The target is small ribosomal subunit protein uS9.

Target sequence: MATTYATGKRKTAIAKVWVKPGSGKISVNGVDLNTWLGGHEAIKLKVVQPLLVTKQETSMDIKATTLGGGYSAQAEALRHGISRALAAMDADFRALLKPKGLLTRDSRTVERKKYGRRKARRSPQFSKR

Starting nanobody, numbered sequentially along the chain like the target: QVQLVESGGGLVQAGGSLRLSCAASGYTSSLWWMGWYRQAPGKERELVAGIIISDGTPYYADSVKGRFTISRDNAKNTVYLQMNSLKPEDTAVYYCAAFSDTETMEEYWGQGTQVTVSS

Computed backbone of the complex, before any changes:
């Protein structure tokens, strides 16, 4: 079966993600996702959100490795990588994922509020906020 | 700093219905997800249904699709789980959960409400 590879990034965290059709098994750094999560449901939800959006939570097997950053950043890197892999597999998945902002690495203000507008690129001292 | 108040659990015969409510109060503007999770004795906690706060999109576990409906009252920061066609395997403690979209990724959980479905 064909395996789709993608990377995801958030801050200094990097996730490498391999996705193929399967039964919903997910592993991260060699351990089952639930073990990797240590019982944190919010983190689990962030990681699997692309599967929920595309309704593939029981139809894909995923292997991933993560490094760098903290716990939250690694979860977002995984989310990003899974989203990109799913989008590469199927244009319908891409159409579901793109409006949710899941295909871009920076889901916050990219120094700008701008995923539909690139007009105001401001200095790093951006106030903030 | 979110508090969740659950209600609506109880004992019901198979085929019956229950409606769970969960009201969120406090600093709710950072919430991105509210949903229902359940845990039966000897099993791991599992997602039942949830809503993305920003657009109202619902998600359901396969085991409850077509039988359960999640909804949200935006004015009251309250989510509801309408549970129809209940089966004995739906017996569990049901927890409301709300998750923040901040760097700390806060989880807020209700205390749980027992749902028991007898045959």
């Amino acid at each position: 079966m064909a395996t789709t590879y993608a990377t995801g990034k958030r801050k200094t965290a990097i996730a490498k993600v391999w996705v193929k059709p399967g039964s919903g098994k997910i592993s991260v750094n060699g351990v089952d996702l639930n073990t990797w999560l240590g019982g944190h449901e919010a983190i689990k939800l962030k990681v699997v959100q692309p599967l929920l959006v595309t309704k593939q939570e029981t139809s894909m097997d995923i292997k991933a490795t993560t490094l760098g950053g903290g716990y939250s950043a690694q979860a977002e890197a995984l989310r990003h990588g899974i989203s990109r892999a799913l989008a590469a597999m199927d244009a319908d998945f891409r159409a579901l994922l793109k409006p949710k902002g899941l295909l871009t690495r920076d889901s916050r203000t990219v120094e700008r509020k701008k995923y539909g507008r690139r007009k105001a690129r401001r200095s790093p001292q951006f106030s903030k906020r | 700093q979110v508090q969740l108040v659950e209600s609506g659990g109880g004992l019901v015969q198979a085929g019956g219905s229950l409606r769970l409510s969960c009201a969120a109060s406090g600093y709710t503007s950072s919430l991105w997800w509210m949903g229902w999770y359940r845990q039966a004795p000897g099993k791991e906690r599992e997602l039942v249904a949830g809503i993305i706060i920003s657009d109202g999109t619902p998600y359901y576990a396969d085991s409850v699709k077509g039988r359960f409906t999640i909804s949200r009252d935006n004015a009251k920061n309250t989510v509801y789980l309408q549970m129809n066609s209940l089966k004995p395997e739906d017996t569990a403690v049901y927890y409301c959960a709300a998750f923040s979209d901040t760097e700390t990724m806060e989880e807020y959980w209700g205390q749980g409400t027992q749902v028991t479905v007898s045959s």

All structures here are computed rather than measured, so every effect on binding is a prediction.

The first candidate changes D to Y at position 101, in the binder's CDR3, and is expected to reduce affinity. D101 forms a salt bridge with target K46, although it also lies near the like charge of target E76. With tyrosine, the nanobody has no reliable modelled placement, which suggests that the salt bridge is worth more than relief from that repulsion. The starting design is kept.

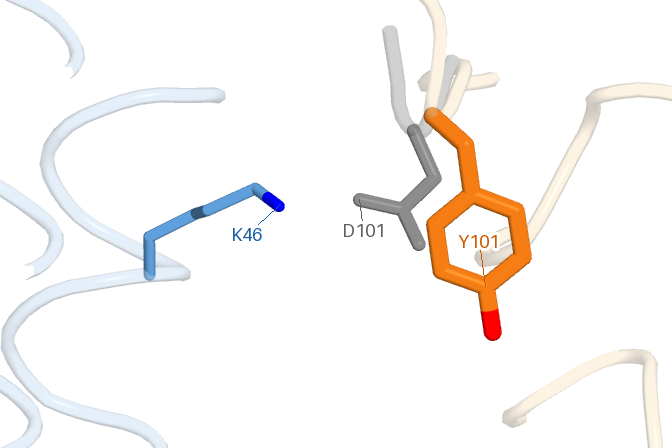
D to Y at binder position 101 is laid onto the earlier pose near K46, with the old side chain in gray, the new one in orange and the target in blue. These views use one predicted model apiece and draw its polar contacts as dashes; the discussion ignores those that don't recur across predictions.

With Y to D at position 59, in CDR2, predicted affinity falls. The tyrosine rests against target L52 and V53, both in a helix, whereas the aspartate candidate cannot be positioned with confidence. A short, charged side chain is probably a poor partner for this hydrophobic patch, and Y59 stays.

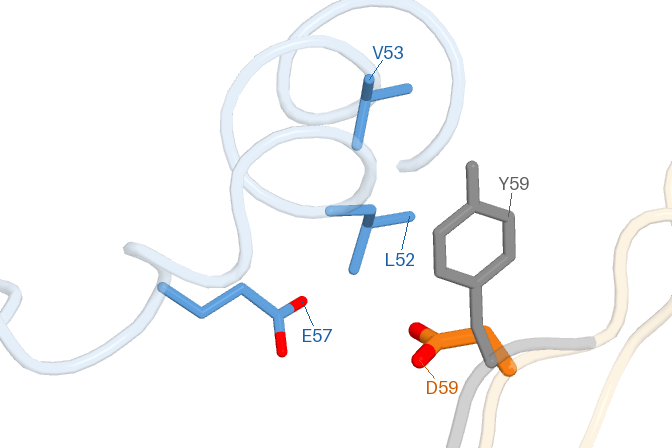
Y to D at binder position 59 is shown with target L52, V53 and E57.

Replacing T with F at position 57, also in CDR2, is expected to enhance affinity. The threonine makes a hydrogen bond to target K100, and the phenylalanine gives this up to lie against the same residue. Lysine has a long hydrocarbon stem beneath its charged tip, and covering it with a ring may be worth more than an exposed hydrogen bond. This candidate becomes the best design so far.

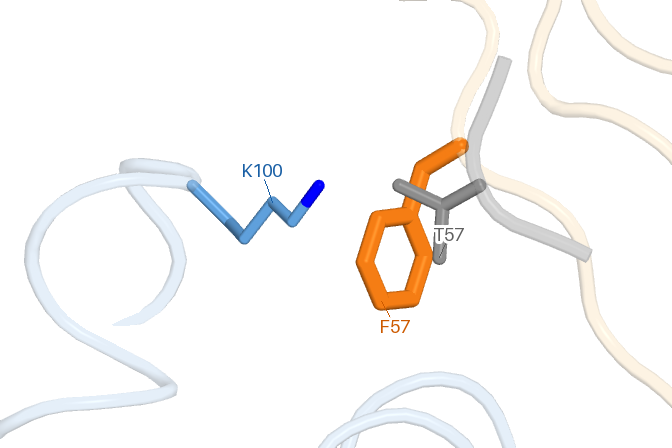
T to F at binder position 57 is shown beside target K100.

Computed binding goes down sharply when F is changed to Y at position 57. The phenylalanine's contact with target K100 gives way to an uncertain binding arrangement. The only chemical difference is a hydroxyl group, which may be hard to accommodate here, but the contacts do not explain so large a loss. F57 is retained.

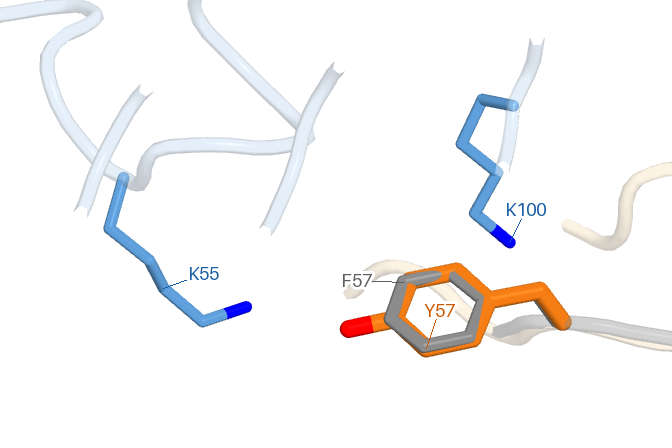
F to Y at binder position 57 is laid onto the earlier pose, with target K55 and K100.

The replacement of M with E at position 105, in CDR3, leaves predicted affinity about the same. Methionine sits against target I43, K46 and S72. Glutamate keeps these contacts in a shifted pose and adds a salt bridge to K46 and a hydrogen bond to S72, but it also brings its charge close to target E76. That repulsion and the cost of taking a carboxylate out of water may cancel the new bonds. M105 remains.

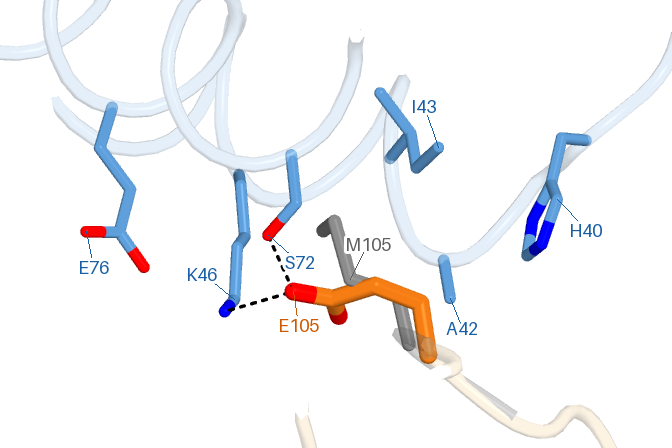
M to E at binder position 105 is shown among target H40, A42, I43, K46, S72 and E76.

For D to E at position 55, in CDR2, the predicted effect is strongly negative. The aspartate forms a salt bridge with target K100, while the glutamate candidate finds no dependable fit on the target. Since the charge is unchanged, the extra methylene presumably upsets the geometry of the pairing or of the loop. The aspartate is kept.

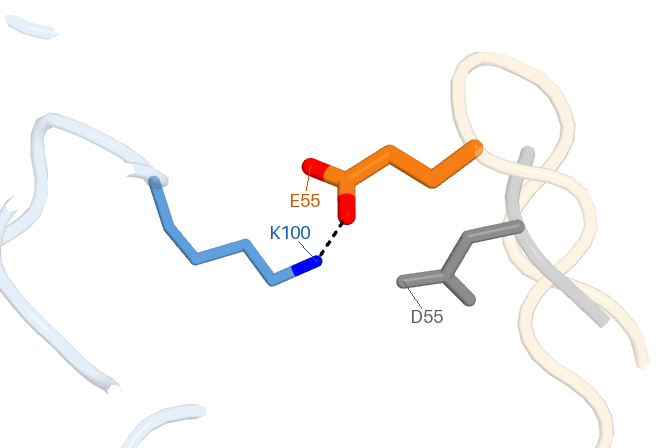
D to E at binder position 55 is shown next to target K100.

A candidate with D to K at position 101 comes out behind in the prediction. Lysine could in principle pair with target E76, but it removes the salt bridge to target K46 and would put a positive charge beside that residue. No convincing complex emerges. As with tyrosine, loss of the acidic partner for K46 is a likely cause, and the replacement is dropped.

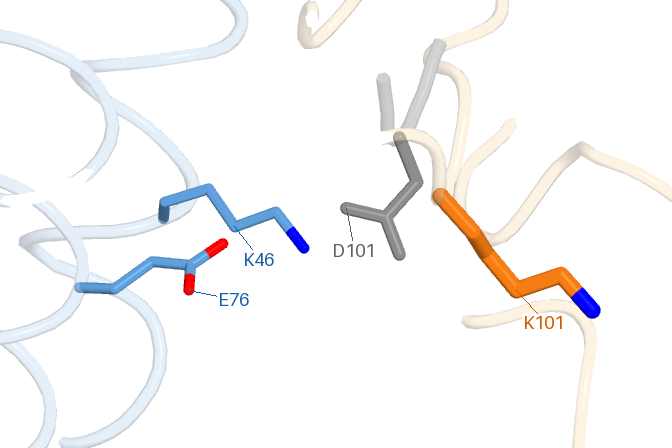
D to K at binder position 101 is shown with target K46 and E76.

Changing F to W at position 99, in CDR3, is expected to reduce affinity greatly. F99 lies against target E41, A42 and L45 along a helix, and with tryptophan the binder's position becomes uncertain. The phenyl ring may already fit this site closely, leaving little room for a different shape. F99 stays.

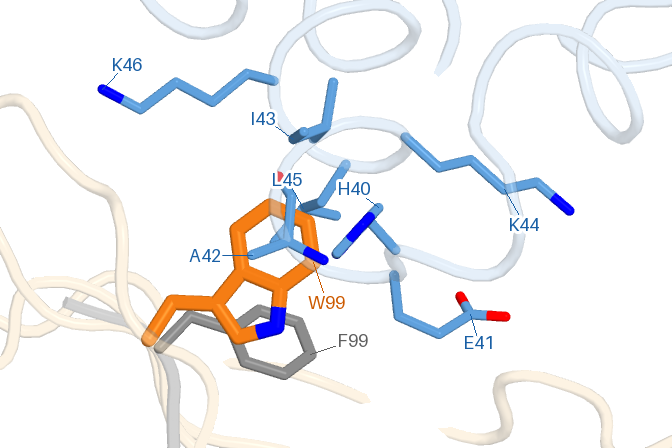
F to W at binder position 99 is laid onto the earlier pose, alongside target residues H40 through K46.

Computed binding is essentially unchanged by Y to M at position 59. Tyrosine contacts target L52 and V53. Methionine keeps only L52, but the binder's F57 now reaches V53. The hydrophobic patch thus stays covered, which may be why methionine is tolerated where aspartate is not. The best design so far keeps its tyrosine.

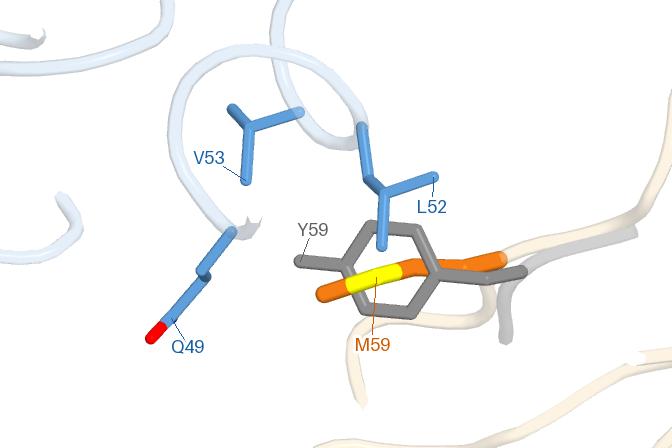
Y to M at binder position 59 is shown with target Q49, L52 and V53.

Predicted affinity falls steeply with W to E at position 33, in CDR1. The tryptophan leans on target L45, and the glutamate candidate has no well-defined placement. Exchanging a broad ring for a charged group probably removes useful nonpolar burial around the leucine, so W33 is preserved.

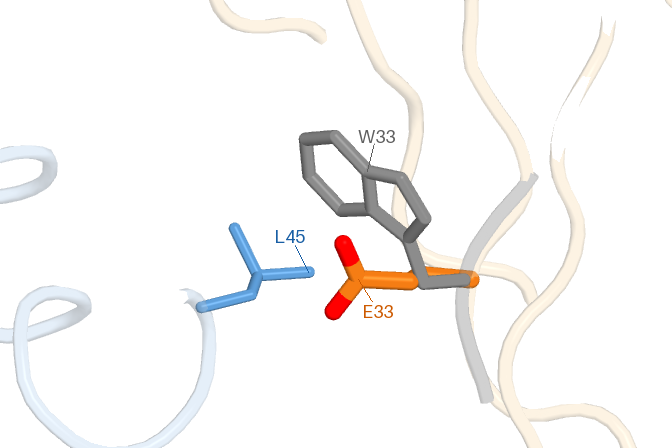
W to E at binder position 33 is laid onto the earlier pose beside target L45.

The candidate carrying D to T at position 101 comes out far behind in the prediction. Threonine is close to aspartate in size but cannot form its salt bridge with target K46, and the modelled complex is again unreliable. Aromatic, basic and small polar replacements all lose ground here, pointing to a need for the negative charge. The contacts do not show why threonine fares worst. D101 remains.

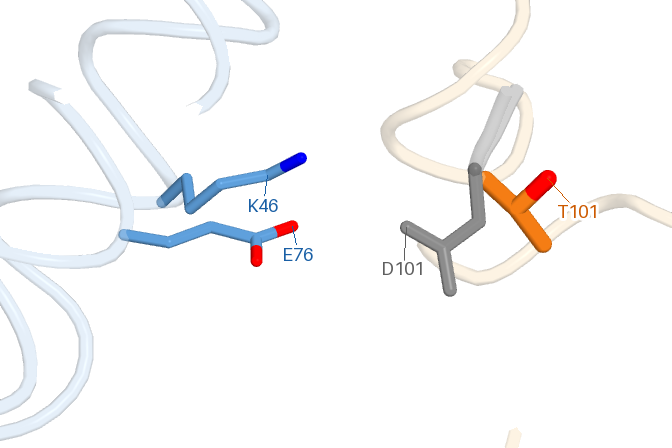
D to T at binder position 101 is shown with target K46 and E76.

With E to R at position 107, in CDR3, computed binding goes down by a large margin. The glutamate nestles against target H40, E41 and A42 and forms hydrogen bonds to the backbone of the latter two. These begin a helix, where free backbone NH groups typically welcome a carboxylate. Arginine is a donor and could not serve in that role, which may explain why its candidate has no trustworthy pose. E107 is kept.

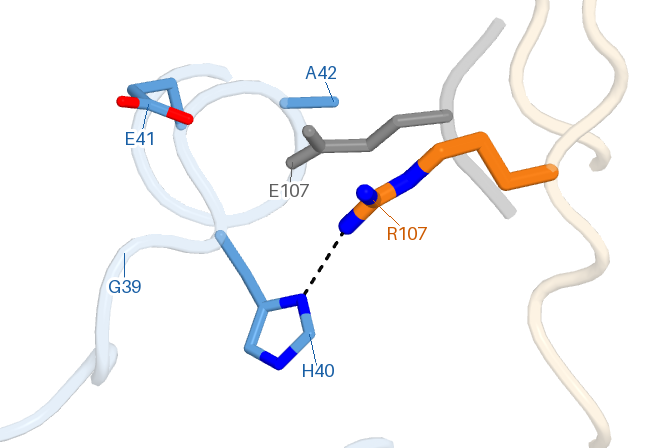
E to R at binder position 107 is shown near target G39, H40, E41 and A42.

Replacing Y with W at position 59 makes predicted affinity rise substantially. Tyrosine touches target L52 and V53, whereas tryptophan keeps L52 and extends to target E57, adding both packing and a hydrogen bond. The binder's F57 takes over V53, and its framework residue Y37 gains contact with target E41, including a hydrogen bond. The indole seems to suit this site by offering a broad nonpolar face to the leucine and an NH donor to the nearby loop, a combination that aspartate and methionine lack. This candidate, with F57 and W59, is now the best design so far.

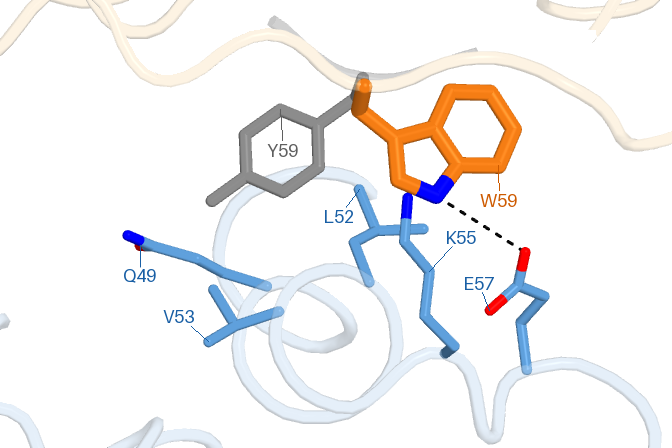
Y to W at binder position 59 is shown with target Q49, L52, V53, K55 and E57.

The predicted effect of F to K at position 99 is large and negative. The ring's contacts with target E41, A42 and L45 give way to a complex that cannot be modelled confidently, even though E41 might offer lysine an opposite charge. Together with the tryptophan result, this suggests that the site needs a nonpolar group of about phenylalanine's size and shape. F99 is again retained.

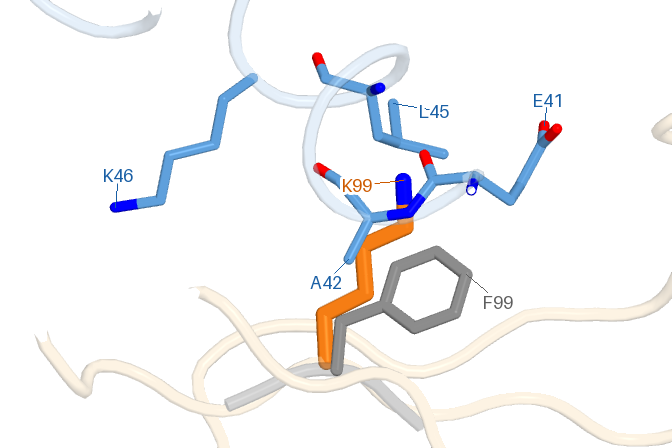
F to K at binder position 99 is laid onto the earlier pose, with target E41, A42, L45 and K46.

A change of I to F at position 52, in CDR2, comes out ahead in the prediction. Isoleucine contacts target Q49, and the longer phenylalanine reaches both Q49 and L45. The binder's Y37 loses its hydrogen bond and packing with target E41, but better coverage of the leucine apparently outweighs this. F52 joins F57 and W59 in the best design so far.

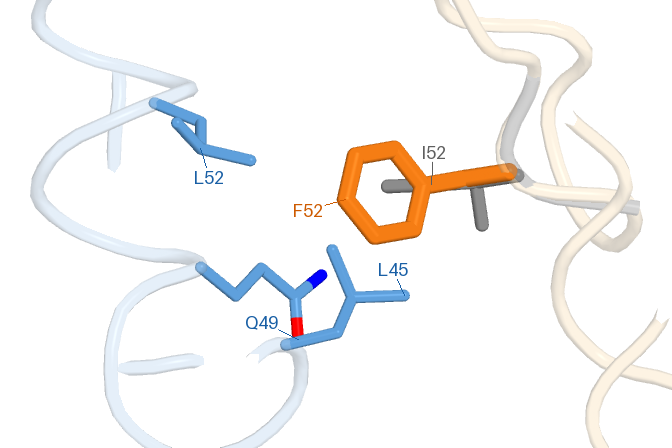
I to F at binder position 52 is shown with target L45, Q49 and L52.

Predicted affinity falls with T to I at position 102, in CDR3. The threonine only grazes target S72, and isoleucine makes no consistent contact with the target. So small a change at the interface does not account for the result, though a hydrophobic group with nothing to cover is unlikely to help. T102 stays.

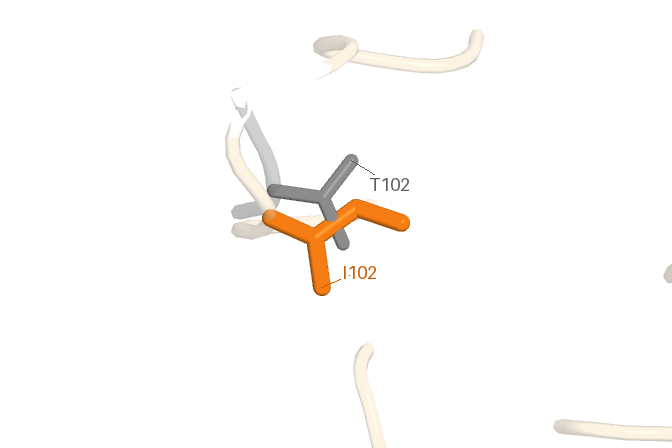
T to I at binder position 102 is shown with no target residue close enough to be drawn.

Changing F to L at position 57 is expected to reduce affinity. Phenylalanine spans target V53 and K100, while leucine just brushes K100. The binder's F52 also loses its contact with target L45, although the binder's D62 no longer sits near the like charge of target E57. Given the threonine and tyrosine results, this position seems to favor a flat ring with enough reach and no polar tip. F57 is kept.

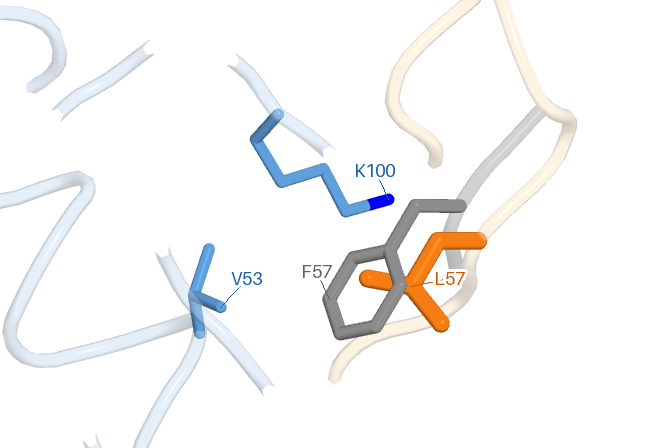
F to L at binder position 57 is shown with target V53 and K100.

The best design overall carries I to F at position 52, T to F at position 57 and Y to W at position 59, all in CDR2. Its predicted affinity is far above that of the starting nanobody, and its modelled interface is moderately confident.

Final sequence: QVQLVESGGGLVQAGGSLRLSCAASGYTSSLWWMGWYRQAPGKERELVAGIFISDGFPWYADSVKGRFTISRDNAKNTVYLQMNSLKPEDTAVYYCAAFSDTETMEEYWGQGTQVTVSS

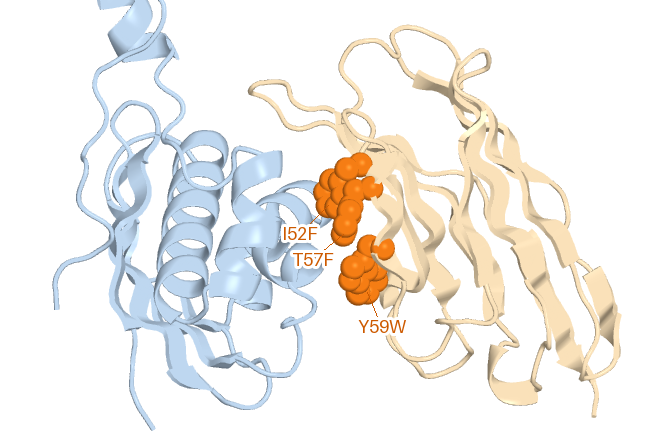
The whole final complex is shown with the target in pale blue, the binder in pale orange and the side chains that differ from the start as orange spheres.

For this target, the predictions favor aromatic side chains along the helical surface running from target E41 to V53. Binder W33, F52 and F99 gather around target L45, binder F57 covers target V53 and K100, and binder W59 links target L52 with a hydrogen bond to target E57. Binder W32 and W109 add packing, though neither is varied here.

Around this surface, the predictions favor precisely placed acidic groups: binder D55 for target K100, binder D101 for target K46, and binder E107 for the backbone of target E41 and A42. Binder E103 also pairs with target K11, but its contribution is untested. Position 105 accepts methionine or glutamate about equally.

The modelled results argue against charged replacements for the rings at binder positions 33, 59 and 99, against removing the negative charge at 101 or reversing it at 107, and against isoleucine at 102. They also caution against seemingly conservative changes, since E at 55, Y or L at 57 and W at 99 all lower predicted affinity.